Substitutions in a nanobody directed against a Sporosarcina DUF2524 family protein

The target was a DUF2524 family protein from unclassified Sporosarcina: MIDRIPDELEITKQQLALCKQQDCLLEKIEMKLHAMKKIAQYAAEHELTLEERTRQNKELEEHQSIIRGLEQEYGELLKQRRNDFPLQ

The starting nanobody, numbered sequentially along its chain, was: EVQLVESGGGLVQPGGSLRLSCAASGVTSSNSVMGWFRQAPGKGREFVATHLLPYRSGRTNYADSVKGRFTISRDNAGNSVYLQMNSLRAEDTAVYYCLFLPFGVSGEAGLTKYWGQGTQVTVSS

Co-folded model of the target and the binder:
């Protein structure tokens, strides 16, 4: 059986779903960036002990690692969008 | 090694303007705070302004005493920071220090403060 070409409404729903997934990923990235900015700003304005500096920098490393993972997911979603809905 | 070179200080009359510059070298992190602190004679070092060079967008913060008069900016490469000081007052007289604070890096470099040598700003008639 030959797969039928999706109609225009079904293509639009699929594109909307991908856009919502992209927005969700970008929101998660923004939340992590905001948390990182608050930690860095506090450290610039206050004197940290060695223990505080070590702990807070490790937290920043963890946020960066999460952001890198989310950016990889975002990149894969962009590839999927281009493959499923090629530009004319 | 991180090195900070400050410039732009001097003597100015009340109501005048100065622009401070700080160039950082030996930096490898794209995430950092740069900013300005000042120290008047007999007082502790106090916060003036910071510019956060973030992953996606910049963020500035100012001490209440300088809001509306001072503007911090940073070049696109992130290695230089500037402080435009307008409507200067006698109480702005101090040695101004540039701060560089990398963050989100492994090891001892993360959240380590690097300071410049300072540049004197004197506001006097």
């Amino acid at each position: 059986m030959i797969d039928r070409i999706p109609d225009e409404l079904e293509i639009t729903k699929q594109q909307l779903a991908l856009c919502k997934q992209q927005d969700c990923l970008l929101e998660k990235i923004e939340m992590k960036l905001h948390a990182m900015k608050k930690i860095a700003q506090y450290a610039a304005e206050h004197e940290l002990t060695l223990e505080e500096r070590t702990r807070q920098n490790k937290e920043l490393e963890e946020h960066q690692s999460i952001i890198r993972g989310l950016e990889q997911e975002y990149g894969e979603l962009l590839k999927q969008r281009r493959n499923d809905f090629p530009l004319q | 090694e991180v090195q900070l070179v400050e410039s732009g200080g001097g003597l100015v009359q009340p109501g005048g303007s100065l622009r401070l510059s700080c160039a950082a070298s030996g930096v490898t992190s794209s995430n950092s705070v740069m900013g300005w602190f000042r120290q008047a004679p007999g007082k502790g070092r106090e916060f003036v302004a910071t510019h956060l060079l973030p992953y996606r967008s910049g963020r500035t913060n100012y001490a209440d005493s300088v809001k509306g008069r001072f503007t911090i900016s940073r070049d696109n490469a992130g290695n230089s920071v500037y402080l435009q000081m307008n409507s200067l007052r006698a109480e702005d007289t101090a040695v101004y220090y540039c701060l560089f604070l990398p963050f989100g890096v492994s090891g001892e470099a993360g959240l380590t403060k690097y300071w410049g040598q300072g540049t004197q700003v004197t506001v006097s008639s």

All structures and binding outcomes reported here were computed, and none was measured.

The first mutant carried S106T in CDR3, where Ser106 only grazed target Glu61. The model returned essentially unaltered binding, and the starting design remained the current lead. Thr106 made the same marginal contact, suggesting that its extra methyl group added little.

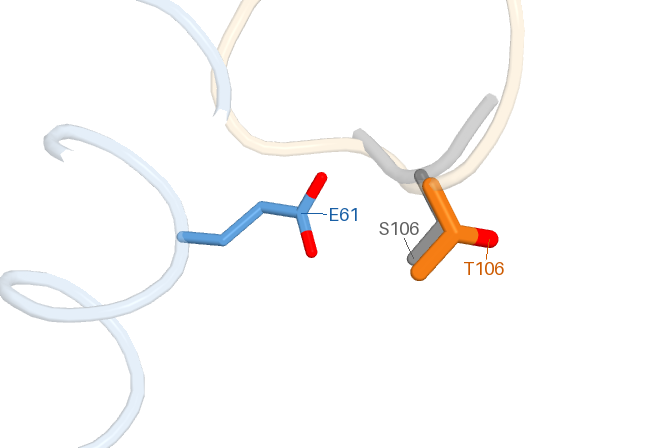
S106T is shown with target Glu61, with the old side chain in gray, the new one in orange and the target in blue. Here and below, any dashes link polar atoms that lie close in one sampled model; the discussion ignores those that don't recur across predictions.

L99G removed a CDR3 side chain that rested against target Ala44. The complex was predicted to be looser than with the current lead. The mutant could not be placed reliably on the target, possibly because glycine left a hydrophobic gap and made the loop more flexible.

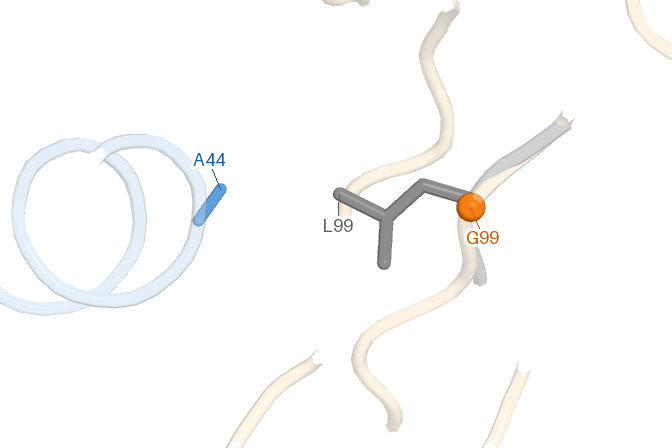
L99G is shown with target Ala44, the mutant overlaid on the earlier design's pose.

K113R replaced a CDR3 lysine that touched target Ala44, hydrogen-bonded to the His46 backbone and formed a salt bridge with Glu47. Predicted binding increased, and the mutant became the current lead. Arg113 lay against target Ala44 and Glu47 and hydrogen-bonded to the Ala44 backbone, while binder Phe37 gained contact with target Glu45. The broad guanidinium group may have fitted this helix end better.

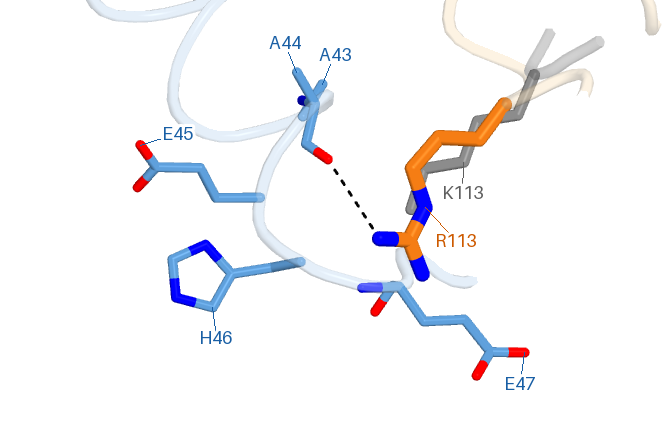
K113R is shown with target residues Ala43 to Glu47.

L99Q put a polar amide in place of the leucine contacting target Ala44. On its own, the substitution appeared to disfavor modelled binding strongly. No dependable pose emerged, but burying an amide against a methyl group would probably be costly.

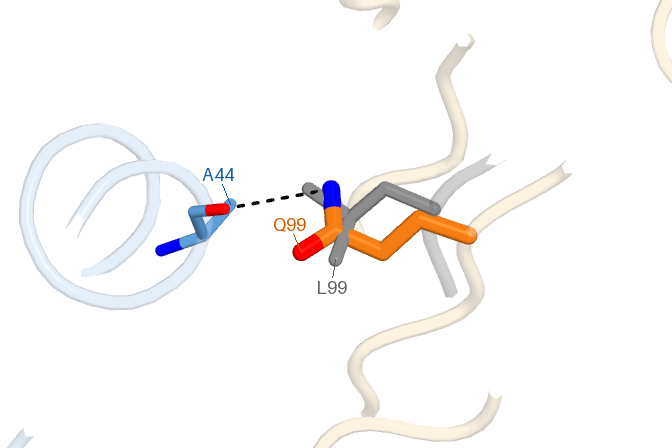
L99Q is shown with target Ala44.

T112K altered the CDR3 threonine that hydrogen-bonded to target Arg53. It amounted to a large downgrade in predicted binding. The new contacts could not be established, although repulsion between the lysine and the target arginine was a plausible cause.

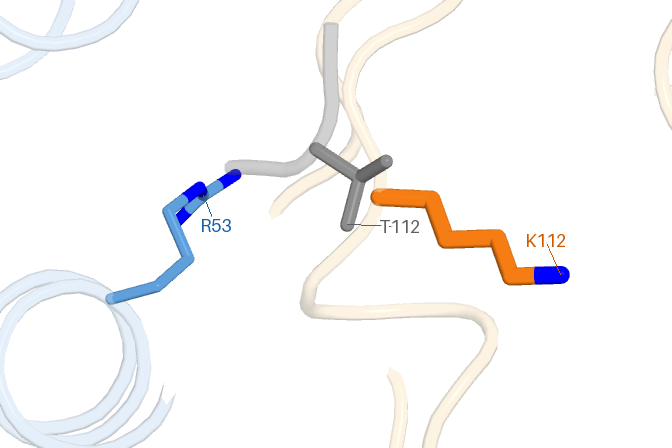
T112K is shown with target Arg53.

L111Y changed a CDR3 leucine nestled among target Ala43, Arg53, Gln56, Asn57 and Leu60. The model indicated severely impaired binding and gave no trustworthy arrangement of the complex. Tyrosine was probably too bulky for this pocket between the helices.

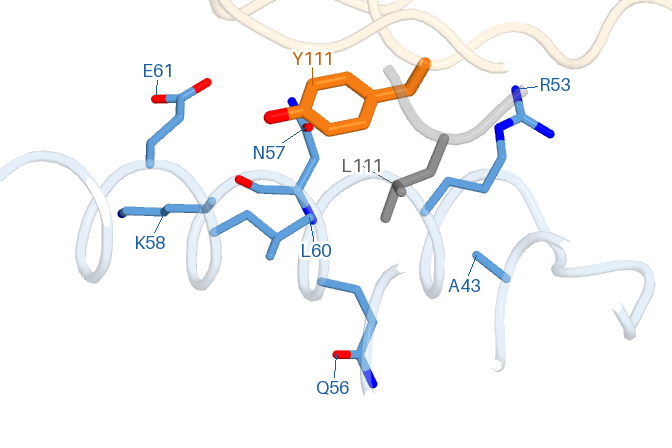
L111Y is overlaid on the earlier design's pose, with target residues including Ala43, Arg53, Gln56, Asn57 and Leu60.

The next mutant combined L99I and L101M in CDR3. Both leucines touched target Ala44, and Leu101 also met target Ala43. The complex was expected to be about as tight as before, so neither substitution was kept. Ile99 only brushed target Ala44, Met101 additionally reached target Ala40, and binder Arg113 lost its packing against target Glu47. The alanine patch seemed to tolerate hydrophobic side chains of similar size.

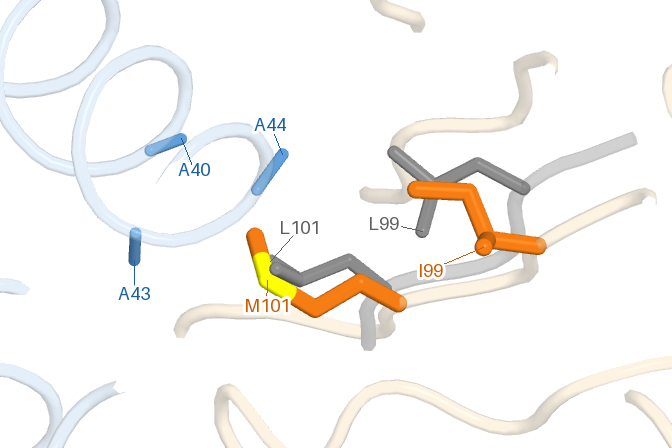
L99I and L101M are shown with target Ala40, Ala43 and Ala44.

Y55S in CDR2 was paired with the reversion R113K. In the current lead, Tyr55 had no persistent target contact, whereas Arg113 engaged target Ala44 and Glu47. Computed binding decreased. Ser55 likewise found no stable partner, and Lys113 touched target Ala44 and hydrogen-bonded to the backbone of Ala43, Ala44 and His46, but missed Glu47. The result fitted the earlier preference for arginine, although Y55S could have contributed.

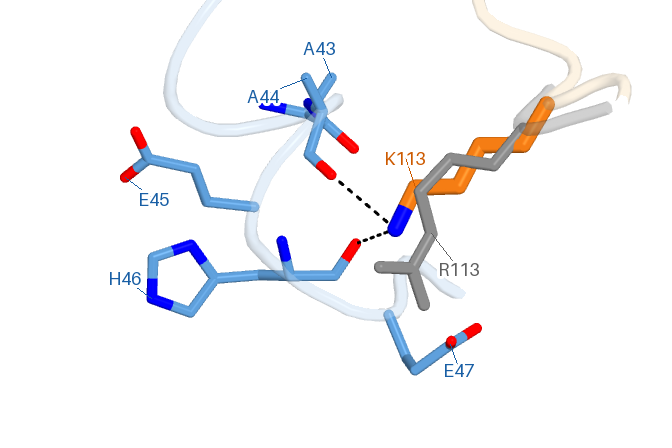
R113K is shown with target residues Ala43 to Glu47.

L99Y introduced an aromatic ring where leucine met target Ala44. Taken alone, it appeared highly unfavorable to predicted binding, and the mutant's placement was uncertain. Together with the glycine, glutamine and isoleucine results, this suggested a need for a medium-sized aliphatic side chain.

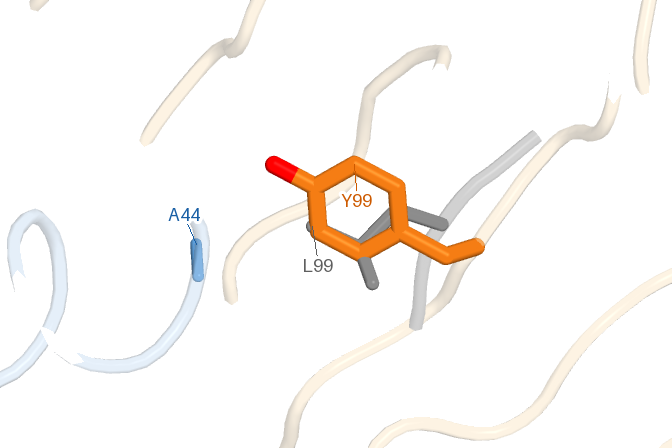
L99Y is shown with target Ala44.

R113Y replaced the arginine that lay against target Ala44 and Glu47 and bonded to the Ala44 backbone. This was a major setback for modelled binding, with no reliable pose. A rigid, neutral ring presumably could not serve this acidic helix end as a flexible, positive side chain did.

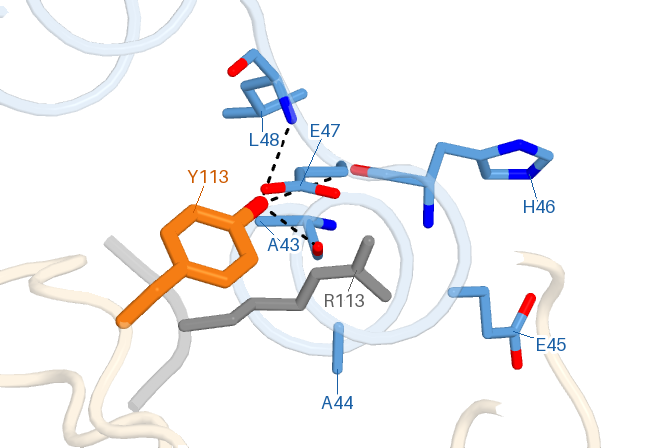
R113Y is shown with target residues Ala43 to Leu48.

G104E added an acidic side chain at a CDR3 glycine that lightly touched target Gln64. The model reported weaker binding. Glu104 still only skimmed that glutamine, while binder Thr50 and Pro54 gained contacts with target Glu45 and Lys37, respectively. These contacts did not explain the decline, which may have reflected a loop shape that favored glycine.

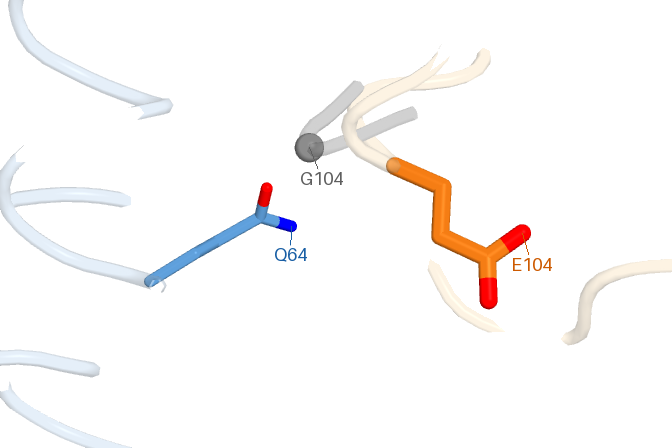
G104E is shown with target Gln64, the old binder overlaid on the new pose.

P54W in CDR2 was combined with E108G in CDR3. Pro54 had no consistent target contact, and Glu108 scarcely reached target Arg53. The predicted complex was tighter, and this mutant became the current lead. Trp54 spread across target Leu33, Met36, Gln64, Ile67, Arg68 and Glu71, while the Gly108 backbone hydrogen-bonded to target Arg53. Added hydrophobic burial, the new bond or both could have been responsible.

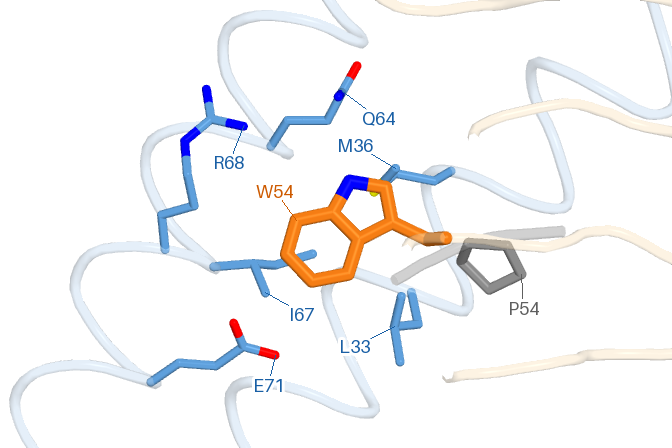
P54W is shown with target Leu33, Met36, Gln64, Ile67, Arg68 and Glu71.

W54L then exchanged that tryptophan, which spanned both target helices, for leucine. Predicted binding rose sharply, and the mutant became the current lead. Leu54 settled against target Leu33, Met36 and Lys37. Binder Val33, Leu52 and Tyr55 gained contacts with target Ala44, Gln41 and Leu33, respectively, while binder Phe37 and Phe47 lost theirs with target Glu45. The smaller side chain may have let CDR1 and CDR2 sit more snugly along one helix.

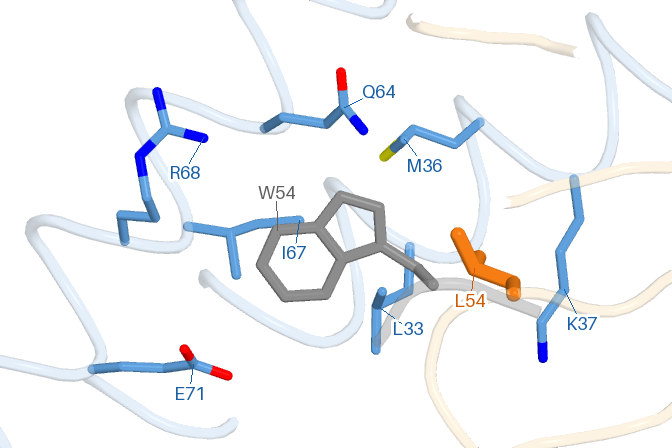
W54L is shown with target Leu33, Met36, Lys37, Gln64, Ile67, Arg68 and Glu71.

N31R in CDR1 was tested with G104V. Asn31 grazed target Gln64, and the Gly104 backbone now hydrogen-bonded to target Asn57 and Gln64. Together, the substitutions appeared to disfavor computed binding. Arg31 remained peripheral, and Val104 traded the backbone bonds for packing against target Leu60 and Gln64. Binder Val105 lost its backbone bond to target Asn57, although binder Gly110 gained bonds to target Arg53 and Asn57. A preference for glycine at position 104 again seemed plausible, but the substitutions were not separated.

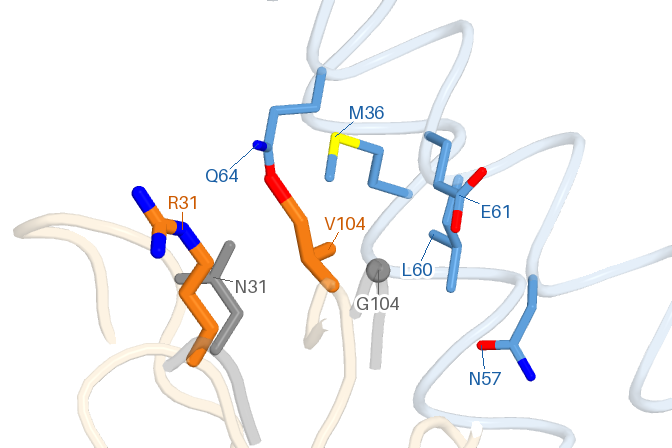
N31R and G104V are shown with target Met36, Asn57, Leu60, Glu61 and Gln64.

T112Y replaced the threonine hydrogen-bonded to target Arg53. It was a roughly neutral substitution for predicted binding and was not retained. Tyr112 leaned against that arginine and binder Gly110 gained a backbone bond to it, while binder Arg113 lost a salt bridge with target Glu47. The threonine's hydrogen bond thus seemed replaceable, pointing to charge as the likelier problem with lysine.

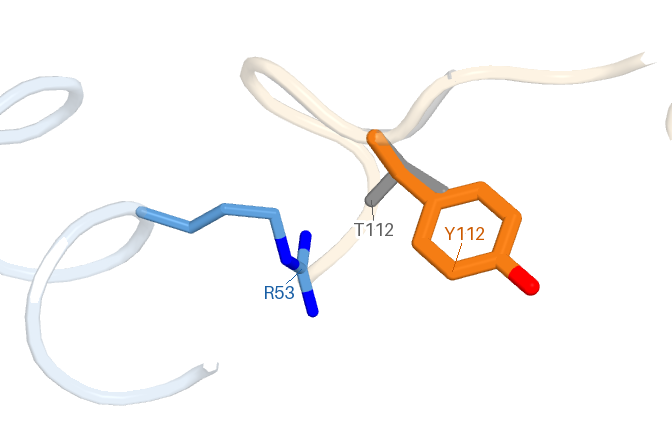
T112Y is shown with target Arg53.

S57G in CDR2 was paired with G110P in CDR3. Binder Ser57 made glancing contact with target Lys37, as Gly110 did with target Arg53 and Asn57. The model returned impaired binding. Gly57 held no lasting contact, Pro110 rested on target Asn57, and binder Leu101 and Leu111 reached target Ala40 and Ile39, respectively. However, binder Gly104 and Val105 lost their backbone bonds to target Asn57, and binder Thr112 lost its bond to target Arg53. Proline may have distorted CDR3, though an effect of S57G could not be excluded.

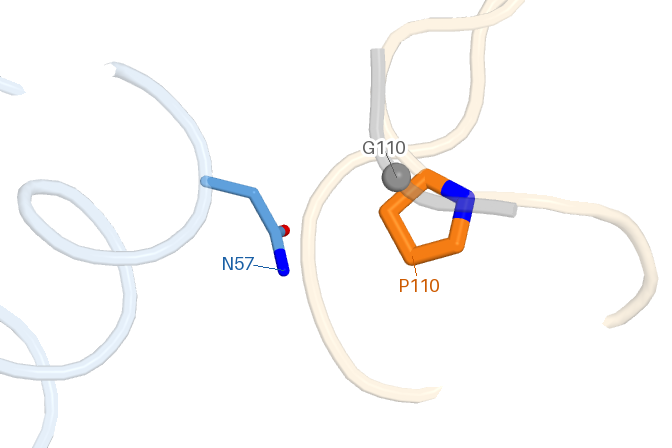
G110P is shown with target Asn57.

The best design overall was the W54L mutant, which differed from the start by P54L, E108G and K113R. It had a confidently modelled interface and was predicted to bind far better than the starting nanobody. Its sequence was: EVQLVESGGGLVQPGGSLRLSCAASGVTSSNSVMGWFRQAPGKGREFVATHLLLYRSGRTNYADSVKGRFTISRDNAGNSVYLQMNSLRAEDTAVYYCLFLPFGVSGGAGLTRYWGQGTQVTVSS

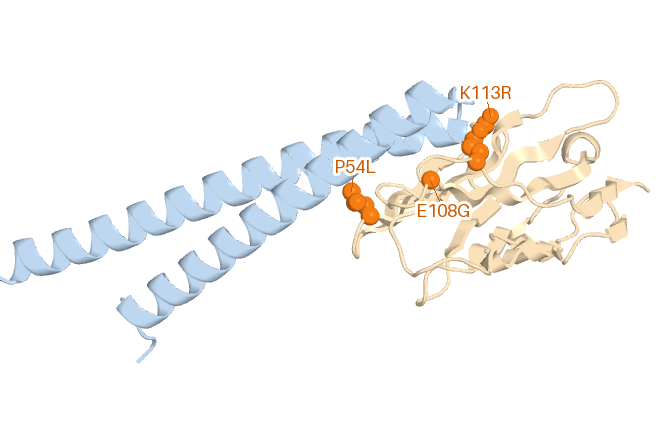
The final complex is shown with the target in pale blue, the binder in pale orange and the side chains that differ from the start as orange spheres.

Overall, the predictions favored medium-sized hydrophobic side chains against the target's helices. Binder Leu54 covered target Leu33, Met36 and Lys37, binder Leu99 and Leu101 covered target Ala44 and Ala43, and binder Leu111 occupied the pocket between target Ala43 and Leu60. Binder Val33, Leu52 and Phe103 added packing, and binder Thr50 hydrogen-bonded to target Gln41, but these positions were never varied.

For polar contacts, the predictions favored binder Arg113 at the helix end beside target Glu47, and a CDR3 backbone able to bond to the target: Gly104 and Val105 to target Asn57, and Gly108, never tested alone, to target Arg53. They disfavored glycine, glutamine or tyrosine at binder position 99, tyrosine at 111 or 113, lysine at 112 and glutamate at 104. Valine at 104 and proline at 110 were also suspect, although each was tested only alongside another substitution.